# Side-chain replacements in a minibinder against a Flavobacterium DUF6265 protein

The target was the DUF6265 domain-containing protein from Flavobacterium.

Target sequence: MKLLAFLLVLMFFLGSCQNDTDGPNWLLGSWRNTTASMDAQEHWKKVDATVYEAESFILVQNDTVFHEHVDLVKTSKGWDYIVSVRGQNKEKPVSFSSTYIGKDSLVFENSKHDFPNRIVYKKIKADSLVATIFGTQNGKATSEIFPFKKIKP

Starting binder sequence: ESKDKGYVLEAVGKVFKKLKIKYAKITGGPPAIEFYDLNDKLVLKLFLNYNDDSTKKEIYKAVKKELEDKGYEVKVDEDALKYVQ

Predicted starting complex, target first:
């Protein structure tokens, strides 16, 4: 009896070791942006405390025409957003480093690119987010906006 | 051999097979392949997210050649001329 009560108190105090925010858990799940001609989907999962993965699809008439893989990896300075195209062994990924990680906004940048050189995920509601990619074209700023709705499992 | 080129060519081929495309357009800033329907409306963009210009050049030259060999029209924006020459 006394030993059980002592263990419960001890477990409560020892549970503080995992105090830091993990990655952006609000990204987890399946997201969809549908137009008349195409269906874009992003599927995010957590591998562990330091790695999230996404599969991004563009479908036309229910067939995949384009597929990208994303690794989101915790580093000493933040998170790296590492994009590669399916059908390749990830030999030529493109990496973007986080410059902002907030509760409802994520910013990733690669200053060595013209386009994209910045990727922003912004949570709008629990079931909606906006992904925006930014860059330059002939010295002019440009962006592309992808509104996503969460799909149920 | 570049696997990026093969994958992009496959994706482009699927778009032309699935949609009624009048022409494609190669752009340089942003680097993308745009697809226009019979009403001259943009129906799809495929962005090229690669670090180096040599990979973009290889892909764009291959896409342009394959589509033109099949009799499709390919337009090239001024900012992408460097990738197809």
């Amino acid at each position: 009896m006394k030993l059980l009560a002592f263990l419960l108190v001890l477990m409560f105090f020892l549970g503080s070791c995992q105090n830091d925010t993990d990655g952006p858990n609000w990204l987890l799940g399946s997201w969809r942006n549908t137009t008349a001609s195409m269906d874009a989907q992003e599927h995010w999962k957590k591998v562990d405390a330091t790695v999230y993965e996404a599969e991004s699809f563009i479908l036309v008439q229910n067939d995949t025409v384009f597929h990208e893989h994303v690794d989101l990896v915790k580093t000493s300075k933040g998170w790296d957003y590492i994009v590669s195209v399916r059908g390749q062994n990830k030999e030529k990924p493109v990496s973007f480093s986080s410059t902002y990680i907030g509760k409802d906004s994520l910013v990733f940048e690669n200053s060595k690119h013209d386009f994209p050189n910045r990727i922003v995920y912004k949570k709008i509601k629990a079931d909606s987010l906006v992904a925006t990619i930014f860059g330059t074209q002939n010295g002019k700023a440009t962006s592309e906006i992808f509104p996503f709705k969460k799909i149920k499992p | 051999e570049s696997k990026d080129k093969g994958y992009v060519l496959e994706a482009v081929g699927k778009v032309f097979k699935k949609l009624k495309i009048k022409y494609a357009k190669i752009t340089g800033g942003p680097p993308a392949i745009e697809f226009y329907d019979l009403n001259d409306k943009l129906v799809l963009k495929l962005f090229l997210n690669y670090n180096d210009d040599s990979t973009k050049k290889e892909i764009y030259k291959a896409v342009k050649k394959e589509l033109e060999d099949k009799g499709y029209e390919v337009k090239v924006d001024e900012d992408a001329l460097k990738y197809v020459q």

All structures and binding outcomes described here were computed, and none was measured.

## Lysine 3 to valine, asparagine 49 to tyrosine

This mutant was predicted to bind far better than the starting binder and became the running best. In a binder loop, Asn49 had rested against the target's Val94 and Pro116. Tyr49 instead met Phe115, Pro116 and Ile133, a nonpolar patch that plausibly suited an aromatic ring. In the first helix, Val3 gave up a faint contact with target Asn89. The binder also shifted on the target, and neither replacement could be credited alone.

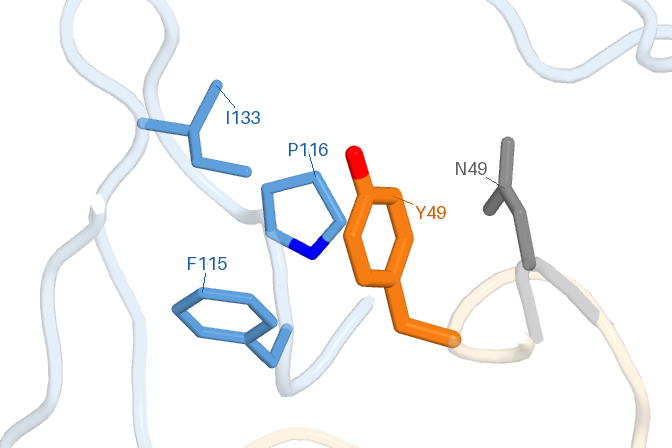
Asparagine 49 to tyrosine, with the old binder laid onto the new pose: old side chain gray, new one orange, and target Phe115, Pro116 and Ile133 blue. Only one of the repeated predictions is pictured each time, with dashes for its possible hydrogen bonds; a bond that most other predictions lack is treated as absent in the text.

## Lysine 14 to phenylalanine, proline 31 to glutamine, aspartate 52 to glutamine

Predicted affinity fell sharply, and the running best stood. On the first helix, Phe14 still lay against target Asp63 and Val65 but could not donate lysine's hydrogen bond to the Thr64 backbone. Gln31 loosened a loop contact with target Gln137, and Gln52 lost a marginal one with Asn89. The missing bond may have contributed.

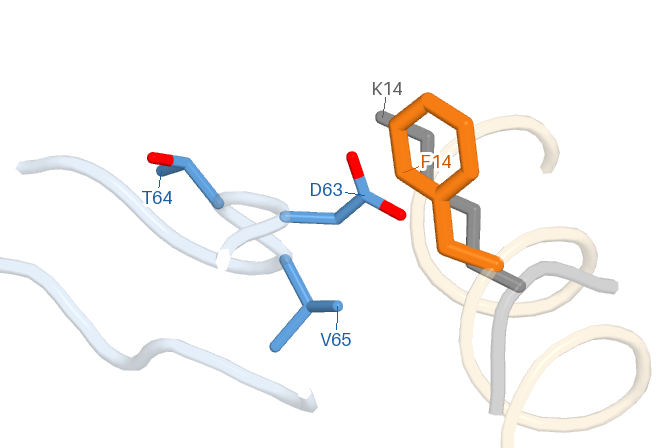
Lysine 14 to phenylalanine, beside target Asp63, Thr64 and Val65.

## Leucine 46 to isoleucine, leucine 48 to asparagine, asparagine 51 to leucine

These replacements brought a large predicted loss and were dropped. The binder's Leu48 had leaned on target Gln88, while its Asn51 had hydrogen-bonded to Gln88 and the Asn89 backbone. Neither successor kept those contacts. Ile46 settled against target Phe66, apparently too little to offset the weakened hold on the target loop.

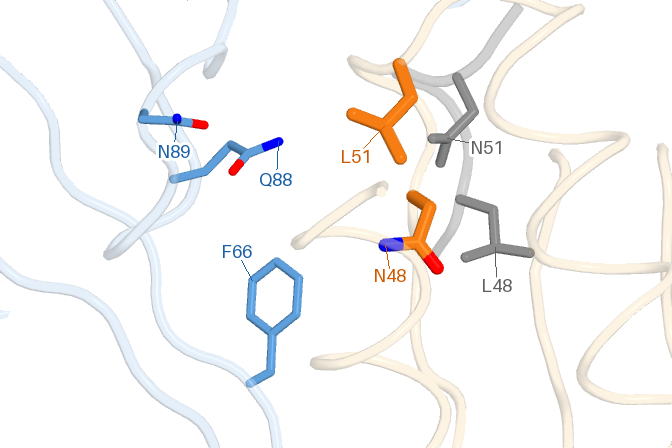
Asparagine 51 to leucine and leucine 48 to asparagine, with target Phe66, Gln88 and Asn89.

## Lysine 56 to glutamate, lysine 82 to tyrosine

The mutant was predicted to bind worse than the running best and was set aside. The lysines had only grazed target Gln137 and Asn138, respectively, and their replacements made no lasting contact. Such small changes did not explain the result.

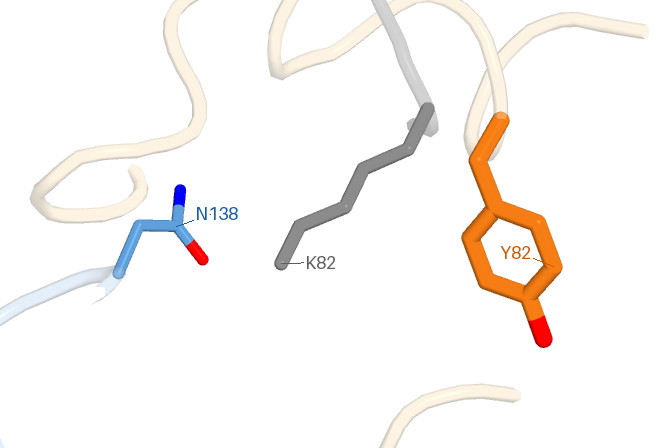
Lysine 82 to tyrosine, with target Asn138.

## Leucine 46 to alanine, phenylalanine 47 to tyrosine

A steep fall in predicted affinity ruled out this pair. On the binder's third strand, Tyr47 stayed against target Glu144 and Phe146 and added a hydrogen bond to Glu144, but lost its backbone bond to Gln88. Ala46 no longer reached target Val65 or Phe66, and the adjoining binder loop lost bonds to Asn89. Shortening residue 46 may have unsettled this segment.

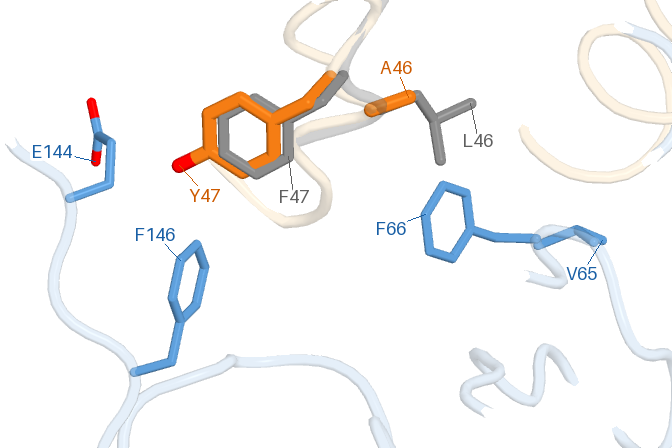
Phenylalanine 47 to tyrosine and leucine 46 to alanine, with target Val65, Phe66, Glu144 and Phe146.

## Leucine 48 to lysine

This single replacement gave a large predicted loss and was not kept. Lys48 only brushed target Gln88, where leucine had fitted closely, and the binder's first helix lost contacts with target Asp63 and Val65. New contacts elsewhere did not compensate, suggesting that a branched nonpolar side chain seated the binder better than a flexible, charged one.

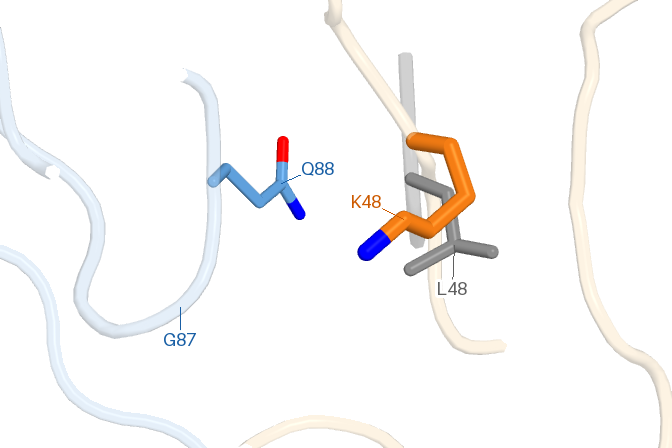
Leucine 48 to lysine, beside target Gly87 and Gln88.

## Aspartate 4 to leucine, asparagine 51 to lysine

Predicted affinity fell, leaving the running best unchanged. The binder's Asp4 had hydrogen-bonded to the backbone of target Lys90, which a leucine side chain cannot do, and Leu4 lay against Val85 instead. Lys51 traded bonds to target Gln88 and Asn89 for contact with His113. The binder shifted, perhaps because two polar anchors on one target loop had gone together.

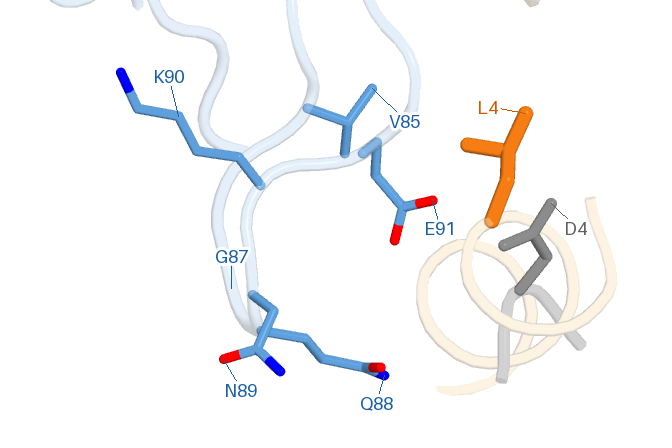
Aspartate 4 to leucine, with target Val85 and the stretch from Gly87 to Glu91.

## Glycine 28 to tyrosine, valine 43 to serine, leucine 44 to tryptophan

Predicted binding was about the same, so the running best was retained. Trp44 added target Val65 to leucine's contacts with Met38 and Ile58, and Ser43 made a backbone hydrogen bond to target Ser37. Tyr28 exchanged a backbone bond to target Gln137 for packing against Gln137 and Asn138. Contacts lost at target Gln88 may have cancelled any benefit.

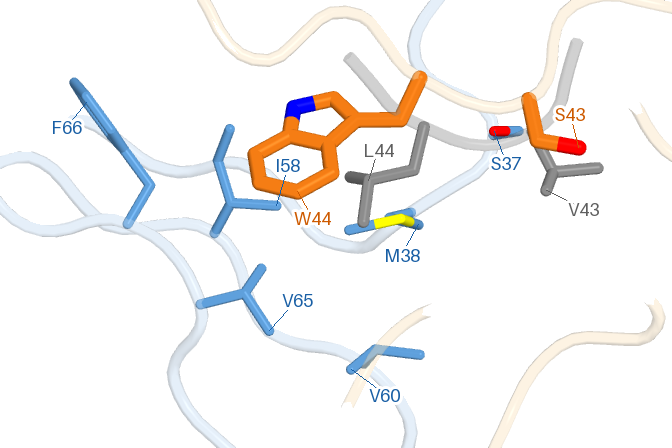
Leucine 44 to tryptophan and valine 43 to serine, with target Ser37, Met38, Ile58 and Val65.

## Tyrosine 7 to tryptophan, leucine 46 to valine

This mutant was predicted to bind much worse and was discarded. Both new side chains met target Phe66, and Trp7 kept Arg86 but left Gly87. Farther away, the binder's Tyr49 lost target Phe115 and Ile133, and its Tyr50 lost Val83. Disturbed aromatic packing was a likely cost, though it could not be traced to either replacement.

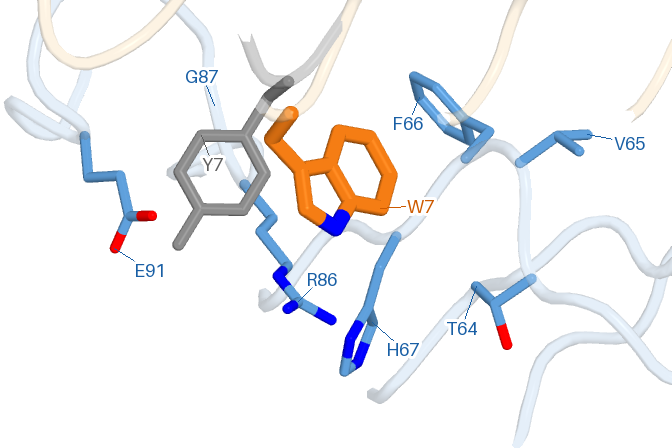
Tyrosine 7 to tryptophan, near target Phe66, Arg86 and Gly87.

## Leucine 44 to phenylalanine

Predicted affinity rose, making this mutant the running best. From the third strand, Phe44 kept target Met38 and Ile58 and also reached Val65, so fuller coverage of this hydrophobic patch may have helped. Tryptophan had reached the same residues without a predicted gain, but it was bulkier and came with other replacements.

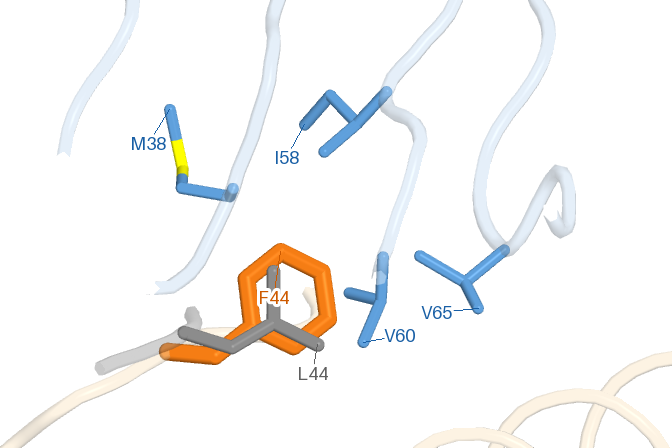
Leucine 44 to phenylalanine, among target Met38, Ile58, Val60 and Val65.

## Lysine 18 to threonine, proline 30 to tryptophan

Against the new running best, the pair produced a large predicted loss and was rejected. Thr18 remained beside target Val60 and Gln61 but lacked lysine's salt bridge to Asp63 and hydrogen bonds to Gln61. Trp30 spread beyond target Phe115 onto Ile133, Phe134, Gly135 and Glu144. Either the lost polar bonds outweighed this broader contact, or the loop tolerated the removal of its rigid proline poorly.

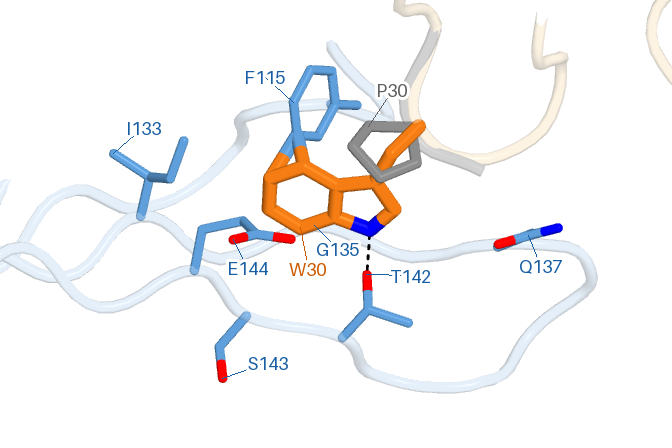
Proline 30 to tryptophan, with target Phe115, Ile133, Gly135 and Glu144.

## Lysine 14 to alanine, lysine 45 to valine, aspartate 79 to leucine

The mutant was predicted to bind far worse and went no further. Ala14 lost the hydrogen bond to the target's Thr64 backbone, and Val45 lost the salt bridge to target Glu144. Leu79 sat more firmly against target Asn138, probably a poor exchange for those polar interactions.

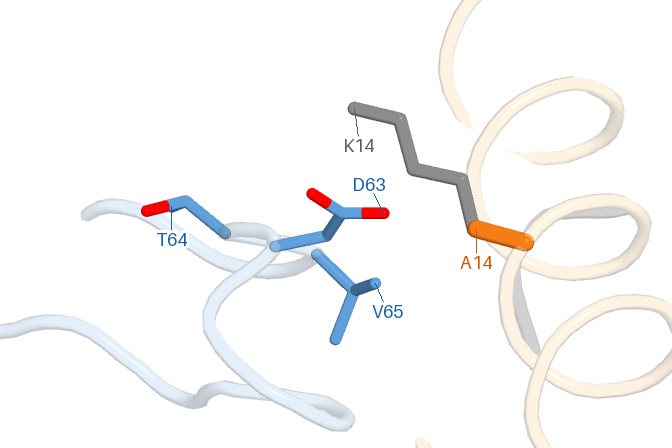
Lysine 14 to alanine, beside target Asp63, Thr64 and Val65.

## Tyrosine 49 to phenylalanine

Predicted affinity was essentially unchanged, and the running best kept its tyrosine. Phe49 held target Phe115, Pro116 and Ile133, adding contacts with Phe66 and Val85 and a backbone hydrogen bond to Gln88. The hydroxyl therefore seemed dispensable as long as the ring remained.

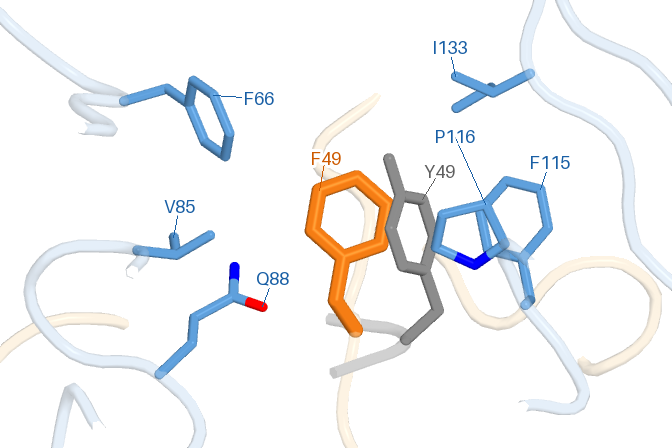
Tyrosine 49 to phenylalanine, with target Phe66, Val85, Gln88, Phe115, Pro116 and Ile133.

## Alanine 11 to asparagine, proline 30 to phenylalanine

The result was a predicted loss, and neither replacement was kept. Asn11 added a hydrogen bond to the target's Val65 backbone, while Phe30 kept target Phe115 and gained Glu144 and a backbone bond to Gln137. Although the binder's Lys14 and Leu19 lost some packing, the contacts offered no clear explanation.

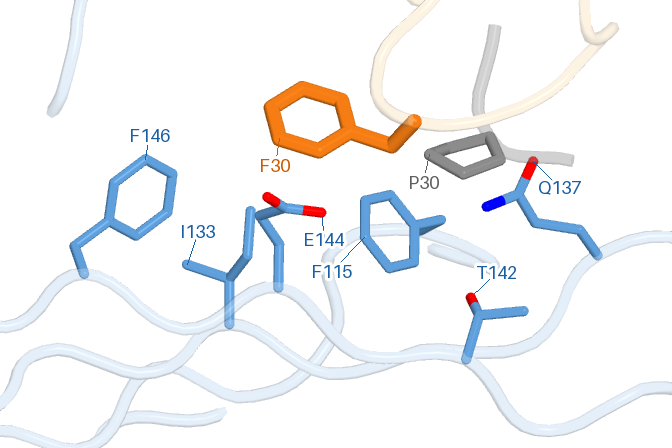
Proline 30 to phenylalanine, near target Phe115, Gln137 and Glu144.

## Lysine 18 to leucine, asparagine 51 to arginine

Predicted affinity fell far below that of the running best, which stayed in place. Leu18 touched target Val60, Gln61 and Asp63 but had no charge for the salt bridge. Arg51 left target Gln88 and only skimmed Asn89. Either change could have been costly, since both positions had figured in earlier predicted losses.

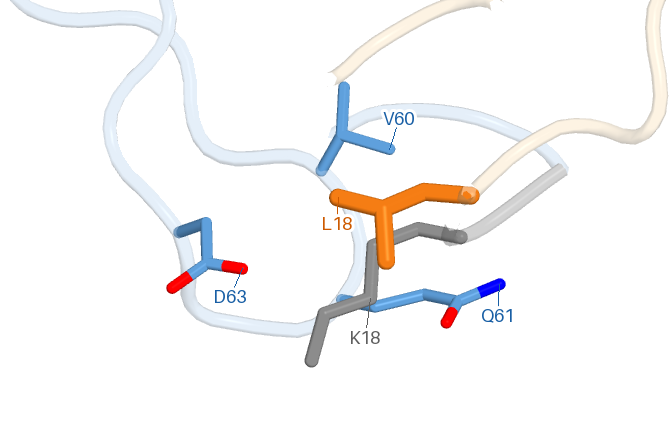
Lysine 18 to leucine, beside target Val60, Gln61 and Asp63.

## Phenylalanine 44 to leucine, phenylalanine 47 to tyrosine, tyrosine 49 to phenylalanine

Together these gave a predicted gain, and all were carried forward. Tyr47 hydrogen-bonded to target Glu144, this time keeping its backbone bond to Gln88. Phe49 stayed on its nonpolar patch and added another backbone bond to target Gln88, while Leu44 gave up target Val65.

Leu44 had earlier been less favored than Phe44, and Phe49 alone had been neutral, so Tyr47 was a plausible contributor, though never tested alone. Its presence here also pointed to Ala46 as the likelier liability in the earlier Tyr47 mutant.

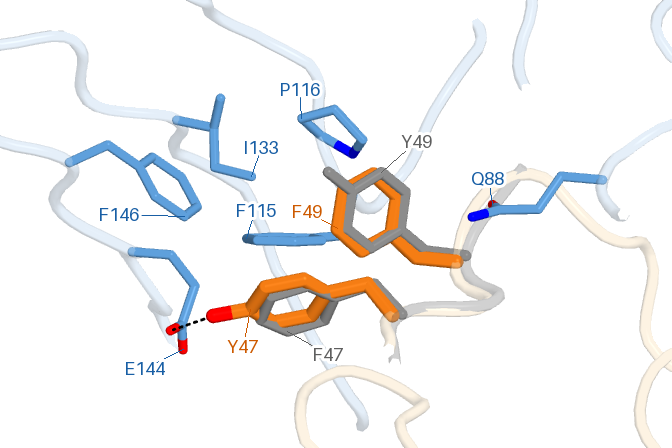
Tyrosine 49 to phenylalanine and phenylalanine 47 to tyrosine, with target Gln88, Phe115, Pro116, Ile133, Glu144 and Phe146.

## The final design

That last mutant was the best overall, with a confidently modelled interface, and was predicted to bind far better than the start. Its net replacements were lysine 3 to valine, phenylalanine 47 to tyrosine and asparagine 49 to phenylalanine.

Final binder sequence: ESVDKGYVLEAVGKVFKKLKIKYAKITGGPPAIEFYDLNDKLVLKLYLFYNDDSTKKEIYKAVKKELEDKGYEVKVDEDALKYVQ

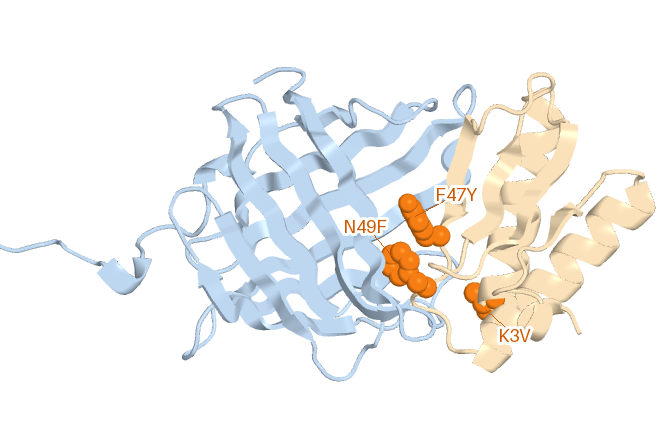
The final complex, with the target pale blue, the binder pale orange and side chains that differ from the start as orange spheres.

## What this target wants from a binder

The predictions favored an aromatic ring at binder position 49 against target Phe115, Pro116 and Ile133, and another at 47 against Glu144 and Phe146, where tyrosine could add a hydrogen bond. Position 44 suited a hydrophobic side chain facing target Met38 and Ile58, with phenylalanine ahead of leucine in the direct comparison. The binder's Tyr50, never varied, covered target Val83, Val85, Val94 and Phe96.

Around this core, the favored designs kept Asp4, Tyr7, Leu48 and Asn51 to engage the target loop from Arg86 to Lys90. They also kept three lysines: Lys14 for the target's Thr64 backbone, Lys18 for Asp63 and Lys45 for Glu144.

The predictions argued most directly against lysine at binder position 48. On evidence from combined replacements only, they also disfavored removing the polar anchors, replacing Leu46 or putting a large ring in place of Pro30. Added contacts often brought no predicted gain when established ones were lost.